# Editing a nanobody against BrxF

The target, the BREX-3 system P-loop-containing protein BrxF (possibly a single domain of it): MVNLDDLIRVSRDNHYKLLTLVGDNPAKVDEITAYLEDKDWEVYDVEENVLDLIEDIPEGKIYLRIGDKIKKWVNTLGDRIVLTNTSILCSPELDKITPLGAFKYLMRGSREAVLFLDARIRDNKAIYSRPGRDDYCEMDLSEVISEQIDNVIIGGDD

The starting nanobody (VHH): QVQLVESGGGLVQSGDSLRLSCTASGRSIRRFDLGWYRQAPGKRRELVADINLLYRKTYADSVKGRFTISRDNTKDTVYLQMNSLKPEDTAVYYCNAESLATGEEYWGKGTQVTVSS

Modelled complex:
């Protein structure tokens, strides 16, 4: 079991400040999100924001425009952010940019994030979906601080 | 909760067109993958067409080129335009909404389409 505030502190000292919490645990996602929101972290539903970004793009041109729109959107975000519902970024329609691809390189200096990833950890990678599905992707975790979400606790003794 | 209500079915002749509509209530459809399925008497329910939340469309081979799926998220409605109808298209057509993120899945009660020769 690992304390969330300790993970954030370690992530803040990393070059890429993208604390990546991996696993399918909606209750834990809600608990951590509420805690961070109470600490004035800004919560962004990535699926909702991506759908807003593509609302006025012609259907056949989404893959051409979405990368630039995501980058511009991320550059408008605050310094302490929570990124939820990120799996949409594994979609082939979005050029399979992936949650780590979309956010990692922008989370440095004063900007930091907690990112939830509905995936499983294997060999220092996050694996989303299953082989044979068109949204299957593997994401390298070696440059970010990551943890199995089930191991994360809020408010430790001592 | 989401309720799905299909409309636009009926009795038509071979070669005719029909437009099916499925309107959702309770929540917005924008975060759902949407689909049309059909079931003829004595047969398994089969996918006809789907359209995901990013507008990617898939069609059964038997309807490709004749049927068109579309969605209007502002009206919470998914459509199936059925052209060049054949007797083999006779079935009850069901609307489906599914969220892969949450695992939620909803079905309409269906609308009958009958194509006579």
């Amino acid at each position: 079991m690992v304390n969330l505030d300790d993970l954030i502190r370690v992530s803040r000292d990393n070059h890429y400040k993208l604390l990546t919490l991996v696993g399918d645990n909606p209750a834990k996602v809600d608990e951590i999100t509420a805690y961070l929101e109470d600490k004035d972290w800004e919560v962004y539903d990535v699926e909702e924001n991506v759908l807003d970004l593509i609302e006025d793009i012609p259907e056949g041109k989404i893959y051409l425009r979405i990368g630039d729109k995501i980058k511009k959107w991320v550059n408008t975000l605050g310094d302490r952010i929570v990124l939820t519902n990120t799996s949409i970024l594994c979609s082939p329609e979005l050029d399979k940019i992936t949650p780590l691809g979309a956010f990692k390189y922008l989370m440095r200096g004063s900007r930091e994030a907690v990112l939830f990833l509905d995936a499983r950890i294997r060999d220092n990678k996050a694996i989303y979906s299953r082989p044979g599905r068109d949204d299957y992707c593997e994401m390298d975790l070696s440059e970010v601080i990551s943890e199995q979400i089930d191991n994360v606790i809020i408010g430790g003794d001592d | 909760q989401v309720q799905l209500v299909e409309s636009g079915g009926g009795l038509v002749q071979s070669g005719d067109s029909l437009r099916l509509s499925c309107t959702a209530s309770g929540r917005s459809i924008r975060r759902f993958d949407l689909g049309w399925y059909r079931q003829a008497p004595g047969k398994r329910r089969e996918l006809v067409a789907d359209i995901n939340l990013l507008y990617r469309k898939t069609y059964a081979d038997s309807v490709k080129g004749r049927f068109t799926i579309s969605r209007d998220n502002t009206k919470d409605t998914v459509y199936l335009q059925m052209n060049s109808l054949k007797p083999e298209d006779t079935a009850v057509y069901y609307c489906n909404a599914e969220s892969l993120a949450t695992g939620e899945e909803y079905w309409g009660k269906g609308t009958q389409v009958t194509v006579s020769s």

The site was largely acidic. On the target's helices, E47, E48, D52 and E59 lay among the hydrophobic L51, I54, I62 and I88, while nearby loops supplied E93, L94, D134 and the basic R130 and R133. The starting binder met the acids with R30 and R31 from CDR1 and with N52, R56 and K57 from CDR2, whose L53, L54 and Y55 added nonpolar contact.

Residues are numbered sequentially along each chain, without an antibody numbering scheme. All structures and outcomes here were computed, so the verdicts reflect predicted interface quality and no measured affinity.

## K57→R and G103→K

The first design combined K57→R in CDR2 with G103→K in CDR3 and was predicted to stabilize the complex greatly. R57 kept the lysine's salt bridge to target E59. Glycine 103 had made no lasting contact, whereas K103 reached the target's D24 and D118, and binder L100 also settled against target I88. The new charge pairing is the likeliest explanation, although neither edit was tested alone. This design became the current lead.

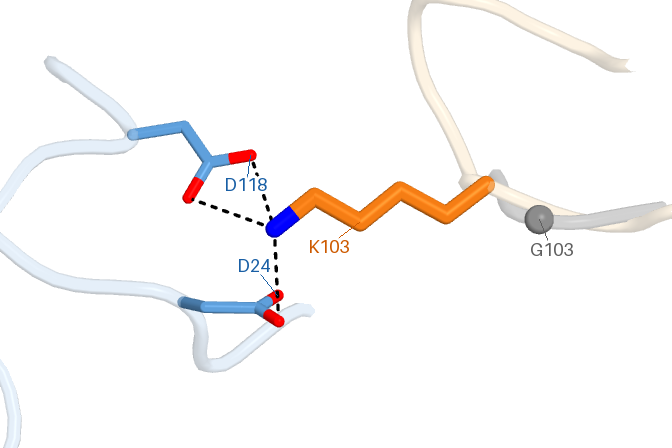
G103→K beside target D24 and D118, with the old side chain in gray, the new one in orange and target residues in blue. Dashes in these pictures mark polar contacts in a single prediction; the text goes by what most predictions agree on, which may be fewer bonds.

## A101→K and K103→H

Making A101→K and K103→H together in CDR3 gave a design far inferior by the score. K101 traded alanine's contact with target N85 for a salt bridge to E47. The shorter, mostly neutral H103 only grazed target D24, giving up the bridges to D24 and D118, and binder L53 and L100 both left target I88. The added bridge apparently could not cover those losses.

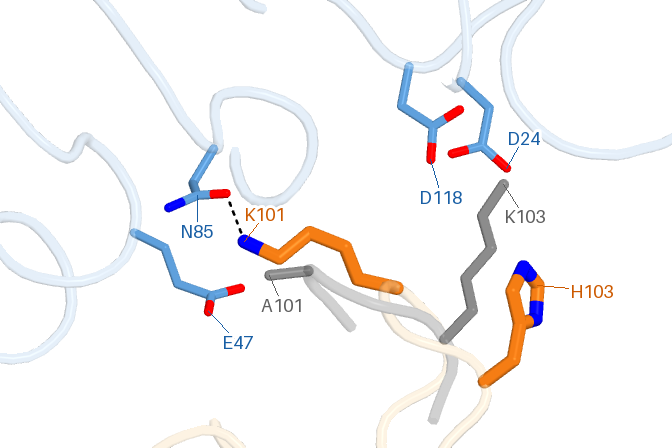
A101→K and K103→H with target D24, E47, N85 and D118.

## L54→W and Y55→L

The CDR2 pair L54→W and Y55→L was strongly disfavored by the calculation. In the current lead, L54 nestled against target I88, E93 and L94, and Y55 lay against E59 and I62. The edited binder could not be placed reliably, leaving no new contacts to interpret. Tryptophan may have been too bulky, or leucine a poor substitute for the ring.

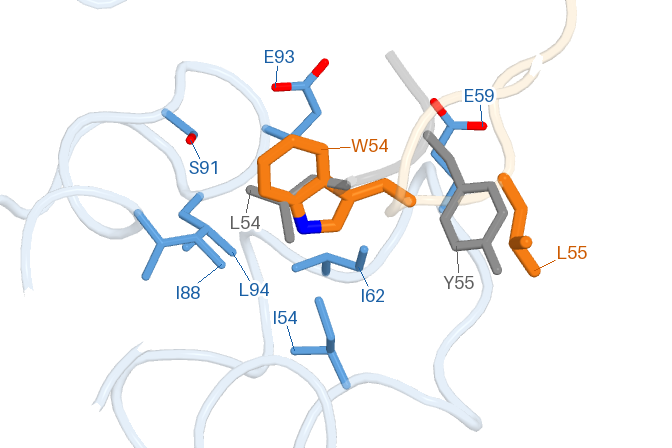
L54→W and Y55→L among target E59, I62, I88, E93 and L94.

## R31→Q

On its own, R31→Q in CDR1 was predicted to destabilize the complex severely. Arginine had formed salt bridges with target D45 and E47. Glutamine still touched E47 and hydrogen-bonded to it, but had no charge to offer. Binder R30 gained a hydrogen bond to the backbone of target L51, while binder L53 lost contact with that leucine. This acidic cluster seemed to need a cation, with a neutral hydrogen bond falling well short.

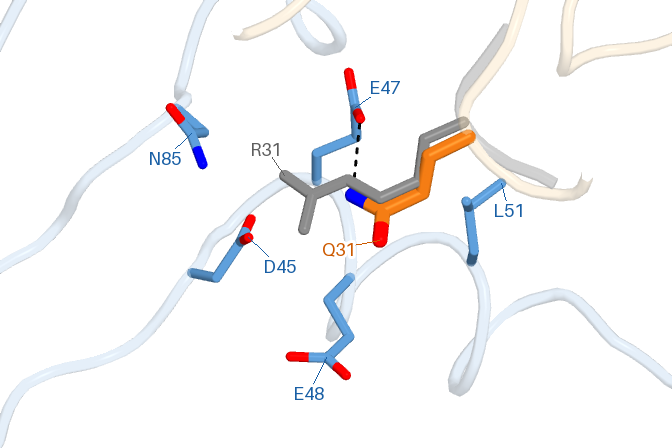
R31→Q near target D45, E47 and E48.

## E98→W

With E98→W in CDR3, the design was superior by the score. The glutamate had no persistent partner, but the tryptophan lay against target R130, as aromatic rings often do with arginine. Salt bridges also appeared from binder D33 to target R130 and from binder D50 to target R133, and binder L54 picked up target I54. The ring may have helped position the basic loop, and shedding an unpaired acid near an acidic surface may have helped too. W98 was carried forward in the current lead.

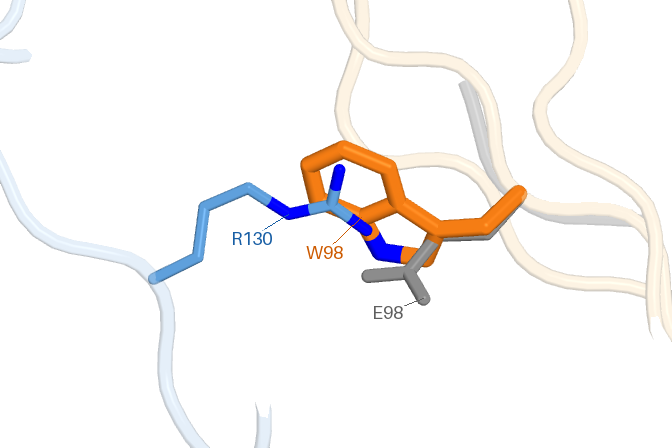
E98→W next to target R130.

## Y55→A and K103→T

The calculation heavily disfavored Y55→A in CDR2 combined with K103→T in CDR3. Alanine removed the ring that had covered target E59 and I62, and threonine removed the charge that had paired with D24 and D118. No dependable binding arrangement emerged, so the damage could not be divided between them.

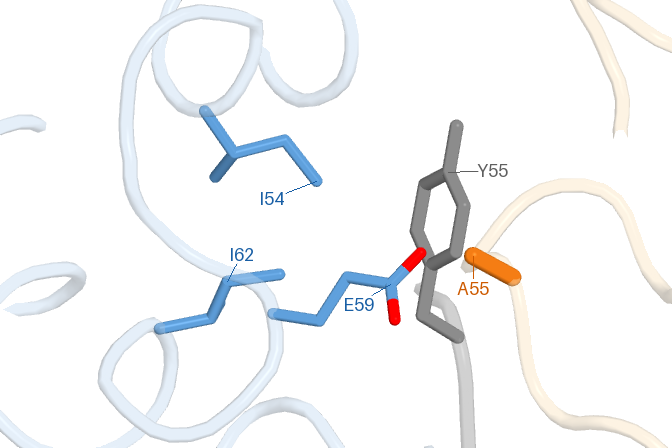
Y55→A with target I54, E59 and I62.

## R30→N and N96→G

Pairing R30→N in CDR1 with N96→G at the base of CDR3 proved far inferior by the score. R30 had rested on target L51 while bridging to D52, a double role that a short, neutral asparagine is ill suited to fill. N96 had no regular target contact, but glycine there could have loosened the loop. The modelled placement was too uncertain to distinguish these explanations.

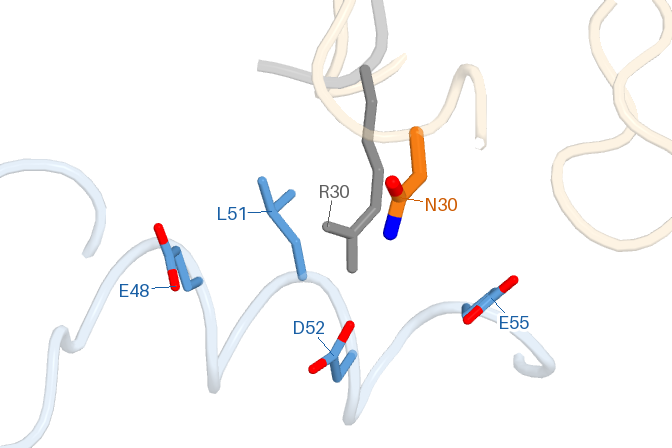
R30→N beside target E48, L51, D52 and E55.

## L54→K

The single CDR2 edit L54→K was predicted to destabilize the complex sharply. Leucine had sat among target I54, I88, L94 and E93, and with lysine the binder found no convincing position. Despite the neighboring glutamate, this spot was mostly hydrophobic, and burying a charge there was probably costly.

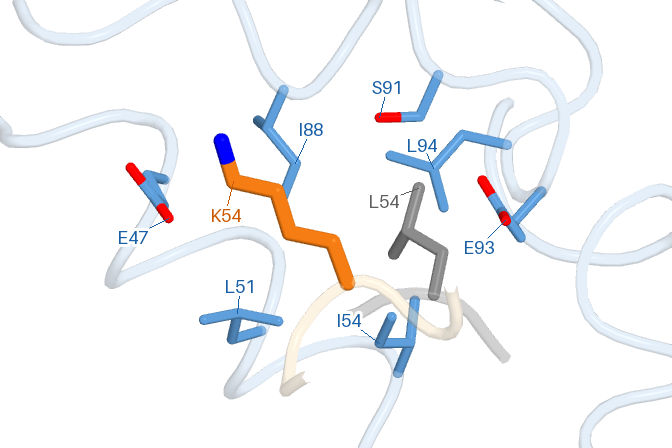
L54→K among target I54, I88, E93 and L94.

## R56→E

Reversing a CDR2 charge with R56→E was strongly disfavored by the calculation. Arginine had lain along target P92 and E93 and bridged to D134 and D135. Glutamate kept the P92 and E93 contacts and hydrogen-bonded to the E93 backbone, but lost the bridges and put its negative charge near that of E93. Binder N52 also lost its hydrogen bond to target E93, and binder L54 its contact with target I54. Repulsion replacing attraction plausibly drove the result.

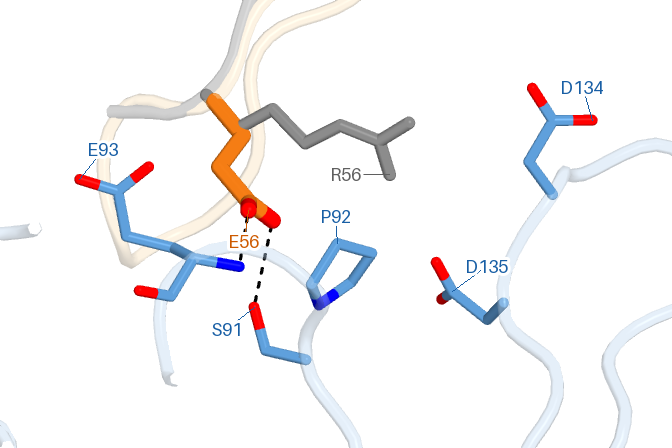
R56→E with target P92, E93, D134 and D135.

## R56→Y and L100→D

A design carrying R56→Y in CDR2 and L100→D in CDR3 came out far inferior by the score. Y56 held on to target P92 but lost E93 and the bridges to D134 and D135. L100 had leaned on target S87 and I88, while D100 hydrogen-bonded to S87 and bridged to R130, at the price of sitting near the like-charged D118. Binder K103 lost target D24, and binder N52 switched its hydrogen bond from target E93 to S91. The new polar contacts apparently did not repay what the two edits gave up.

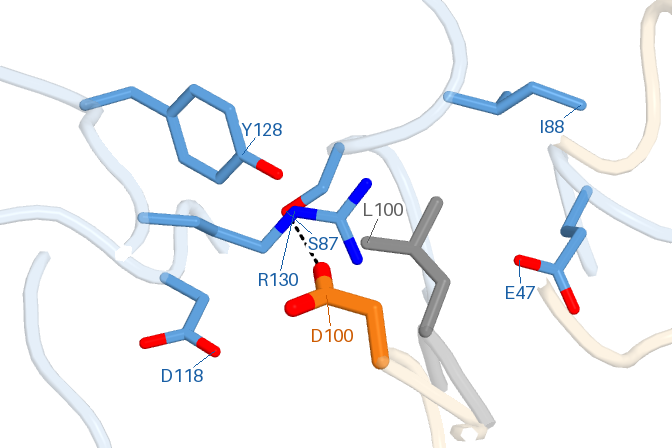
L100→D near target S87, I88, D118 and R130.

## Y55→D and R57→K

Together, the CDR2 edits Y55→D and R57→K were predicted to destabilize the complex. D55 replaced the ring's contacts with target E59 and I62 by a negative charge close to E59, and K57 no longer held a salt bridge to that glutamate. Binder L54 lost target I54, though binder R30 gained a hydrogen bond to the target's L51 backbone. Since lysine had bridged to E59 in the starting binder, its lapse here may have owed something to the nearby aspartate.

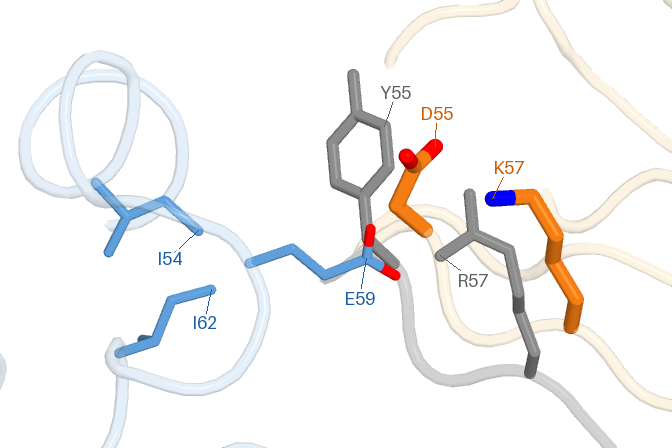
Y55→D and R57→K with target I54, E59 and I62.

## L53→M and T58→I

The calculation favored L53→M combined with T58→I, both in CDR2. Methionine kept leucine's contacts with target E47 and L51 but let go of I88. Threonine 58 had made no consistent contact, and isoleucine only brushed target R133 and D134. These small shifts did not clearly explain the gain, and neither edit could be credited alone. Both passed into the current lead.

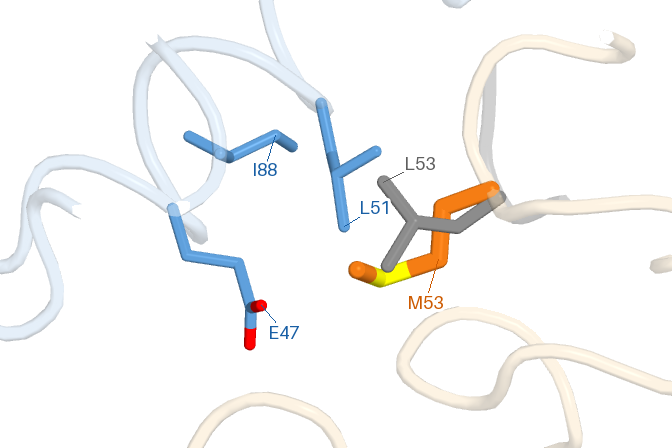
L53→M beside target E47, L51 and I88.

## Y55→F

Y55→F in CDR2 left the design about level by the score. Phenylalanine covered target E59 and I62 just as tyrosine had, suggesting that the ring did the work and the hydroxyl added little. The current lead kept Y55.

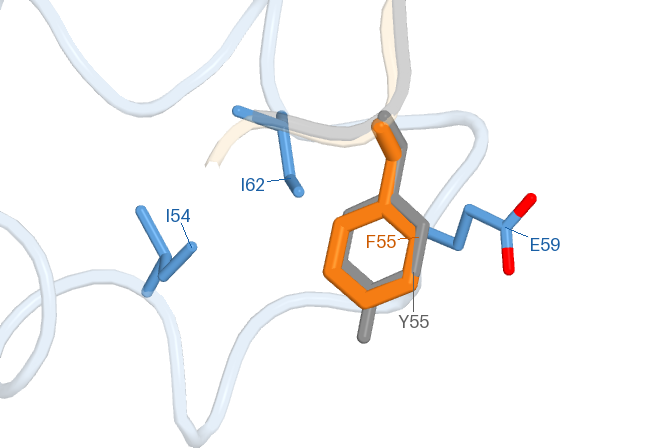
Y55→F with target I54, E59 and I62.

## R31→Y

Placing an aromatic residue in CDR1 with R31→Y was disfavored by the calculation. Arginine had been bridging to target D45, E47 and E48, whereas tyrosine rested against L51 instead. Binder R30 lost its own bridge to target E48, although binder M53 gained contact with target I88. As with glutamine, a neutral side chain seemed unable to replace the charge.

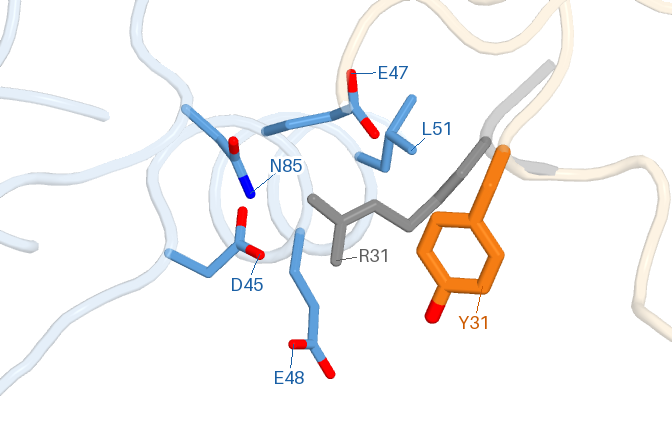
R31→Y near target D45, E47, E48 and L51.

## L100→G and K103→R

A large destabilization of the complex was predicted for the CDR3 pair L100→G and K103→R. Arginine preserved the bridges to target D24 and D118. Glycine gave up leucine's contacts with target S87 and I88 and merely skimmed D118, while binder M53 moved onto I88. With the charge pairing intact, the missing leucine and a more flexible loop were the likelier causes, though the edits were not separated.

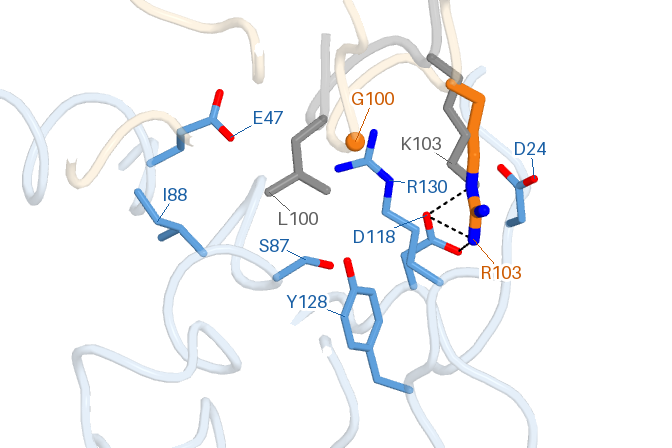
L100→G and K103→R with target D24, S87, I88 and D118.

## N52→K and R56→H

Combining N52→K and R56→H in CDR2 made the design inferior by the score. N52 had hydrogen-bonded to target E93, which the lysine scarcely reached despite its opposite charge. H56 stayed against E93, with a backbone hydrogen bond, but lost P92 and replaced the D134 salt bridge with a hydrogen bond. Binder D33 and D50 lost their bridges to target R130 and R133, and binder Y55 left target I62. A new contact between binder A101 and target N85 was apparently too little compensation.

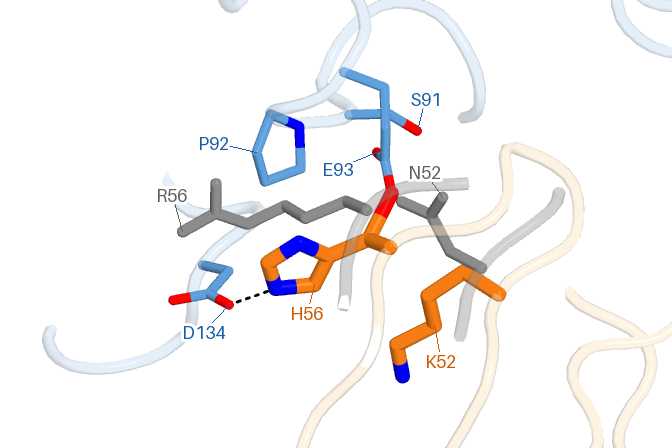
N52→K and R56→H beside target P92, E93 and D134.

## R56→P

R56→P in CDR2 was heavily disfavored by the calculation. Arginine had lain against target P92 and E93 and paired with D134, while the proline variant yielded no trustworthy model of the complex. Proline removed both reach and charge, and may also have distorted the loop backbone.

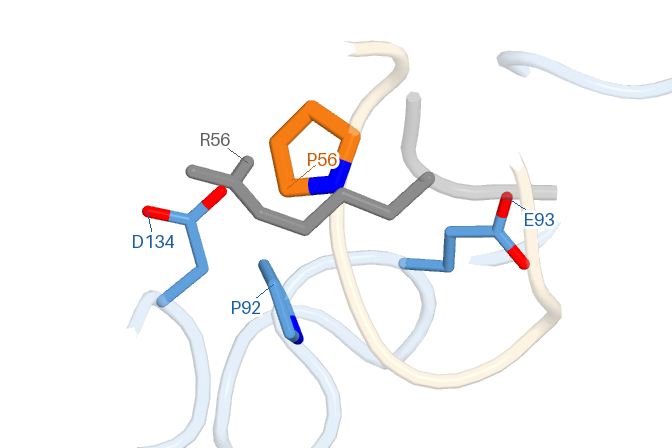
R56→P with target P92, E93 and D134.

## The overall best design

The best design carried L53→M, K57→R, T58→I, E98→W and G103→K. It was far superior to the start by the score, and its interface was predicted with confidence.

Its sequence: QVQLVESGGGLVQSGDSLRLSCTASGRSIRRFDLGWYRQAPGKRRELVADINMLYRRIYADSVKGRFTISRDNTKDTVYLQMNSLKPEDTAVYYCNAWSLATKEEYWGKGTQVTVSS

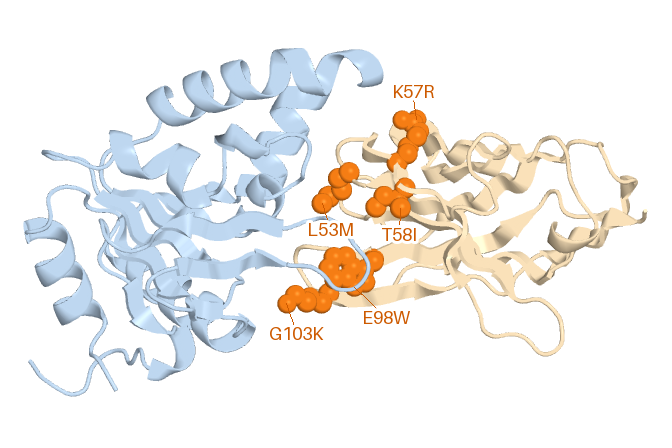
The whole final complex, with the target in pale blue, the binder in pale orange and the side chains that differ from the start as orange spheres.

## What this target wants from a binder

The predictions favored long, positively charged side chains facing the target's acids: binder R31 at D45, E47 and E48, R56 at D134, and K103 at D24 and D118. Single edits supported R31 and R56 most directly. Binder R30, facing target E48 and D52, and R57, facing E59, fitted the same pattern, though they were changed only in pairs.

Between those charges, the models favored nonpolar contact: binder L54 among target I54, I88 and L94, M53 against E47 and L51, L100 against S87 and I88, and either tyrosine or phenylalanine at 55 over E59 and I62. The target's basic R130 and R133 called for different partners, namely the ring of binder W98 and the acids D33 and D50, while binder N52 supplied a hydrogen bond to target E93.

The calculations argued against neutral replacements at binder position 31, lysine at 54, and glutamate or proline at 56. Paired edits also cautioned against shrinking or acidifying 55 and 100 and against removing the charge at 103. Positive charge was favored where it could reach an acid without displacing hydrophobic packing, and a new salt bridge did not rescue designs that gave up established contacts.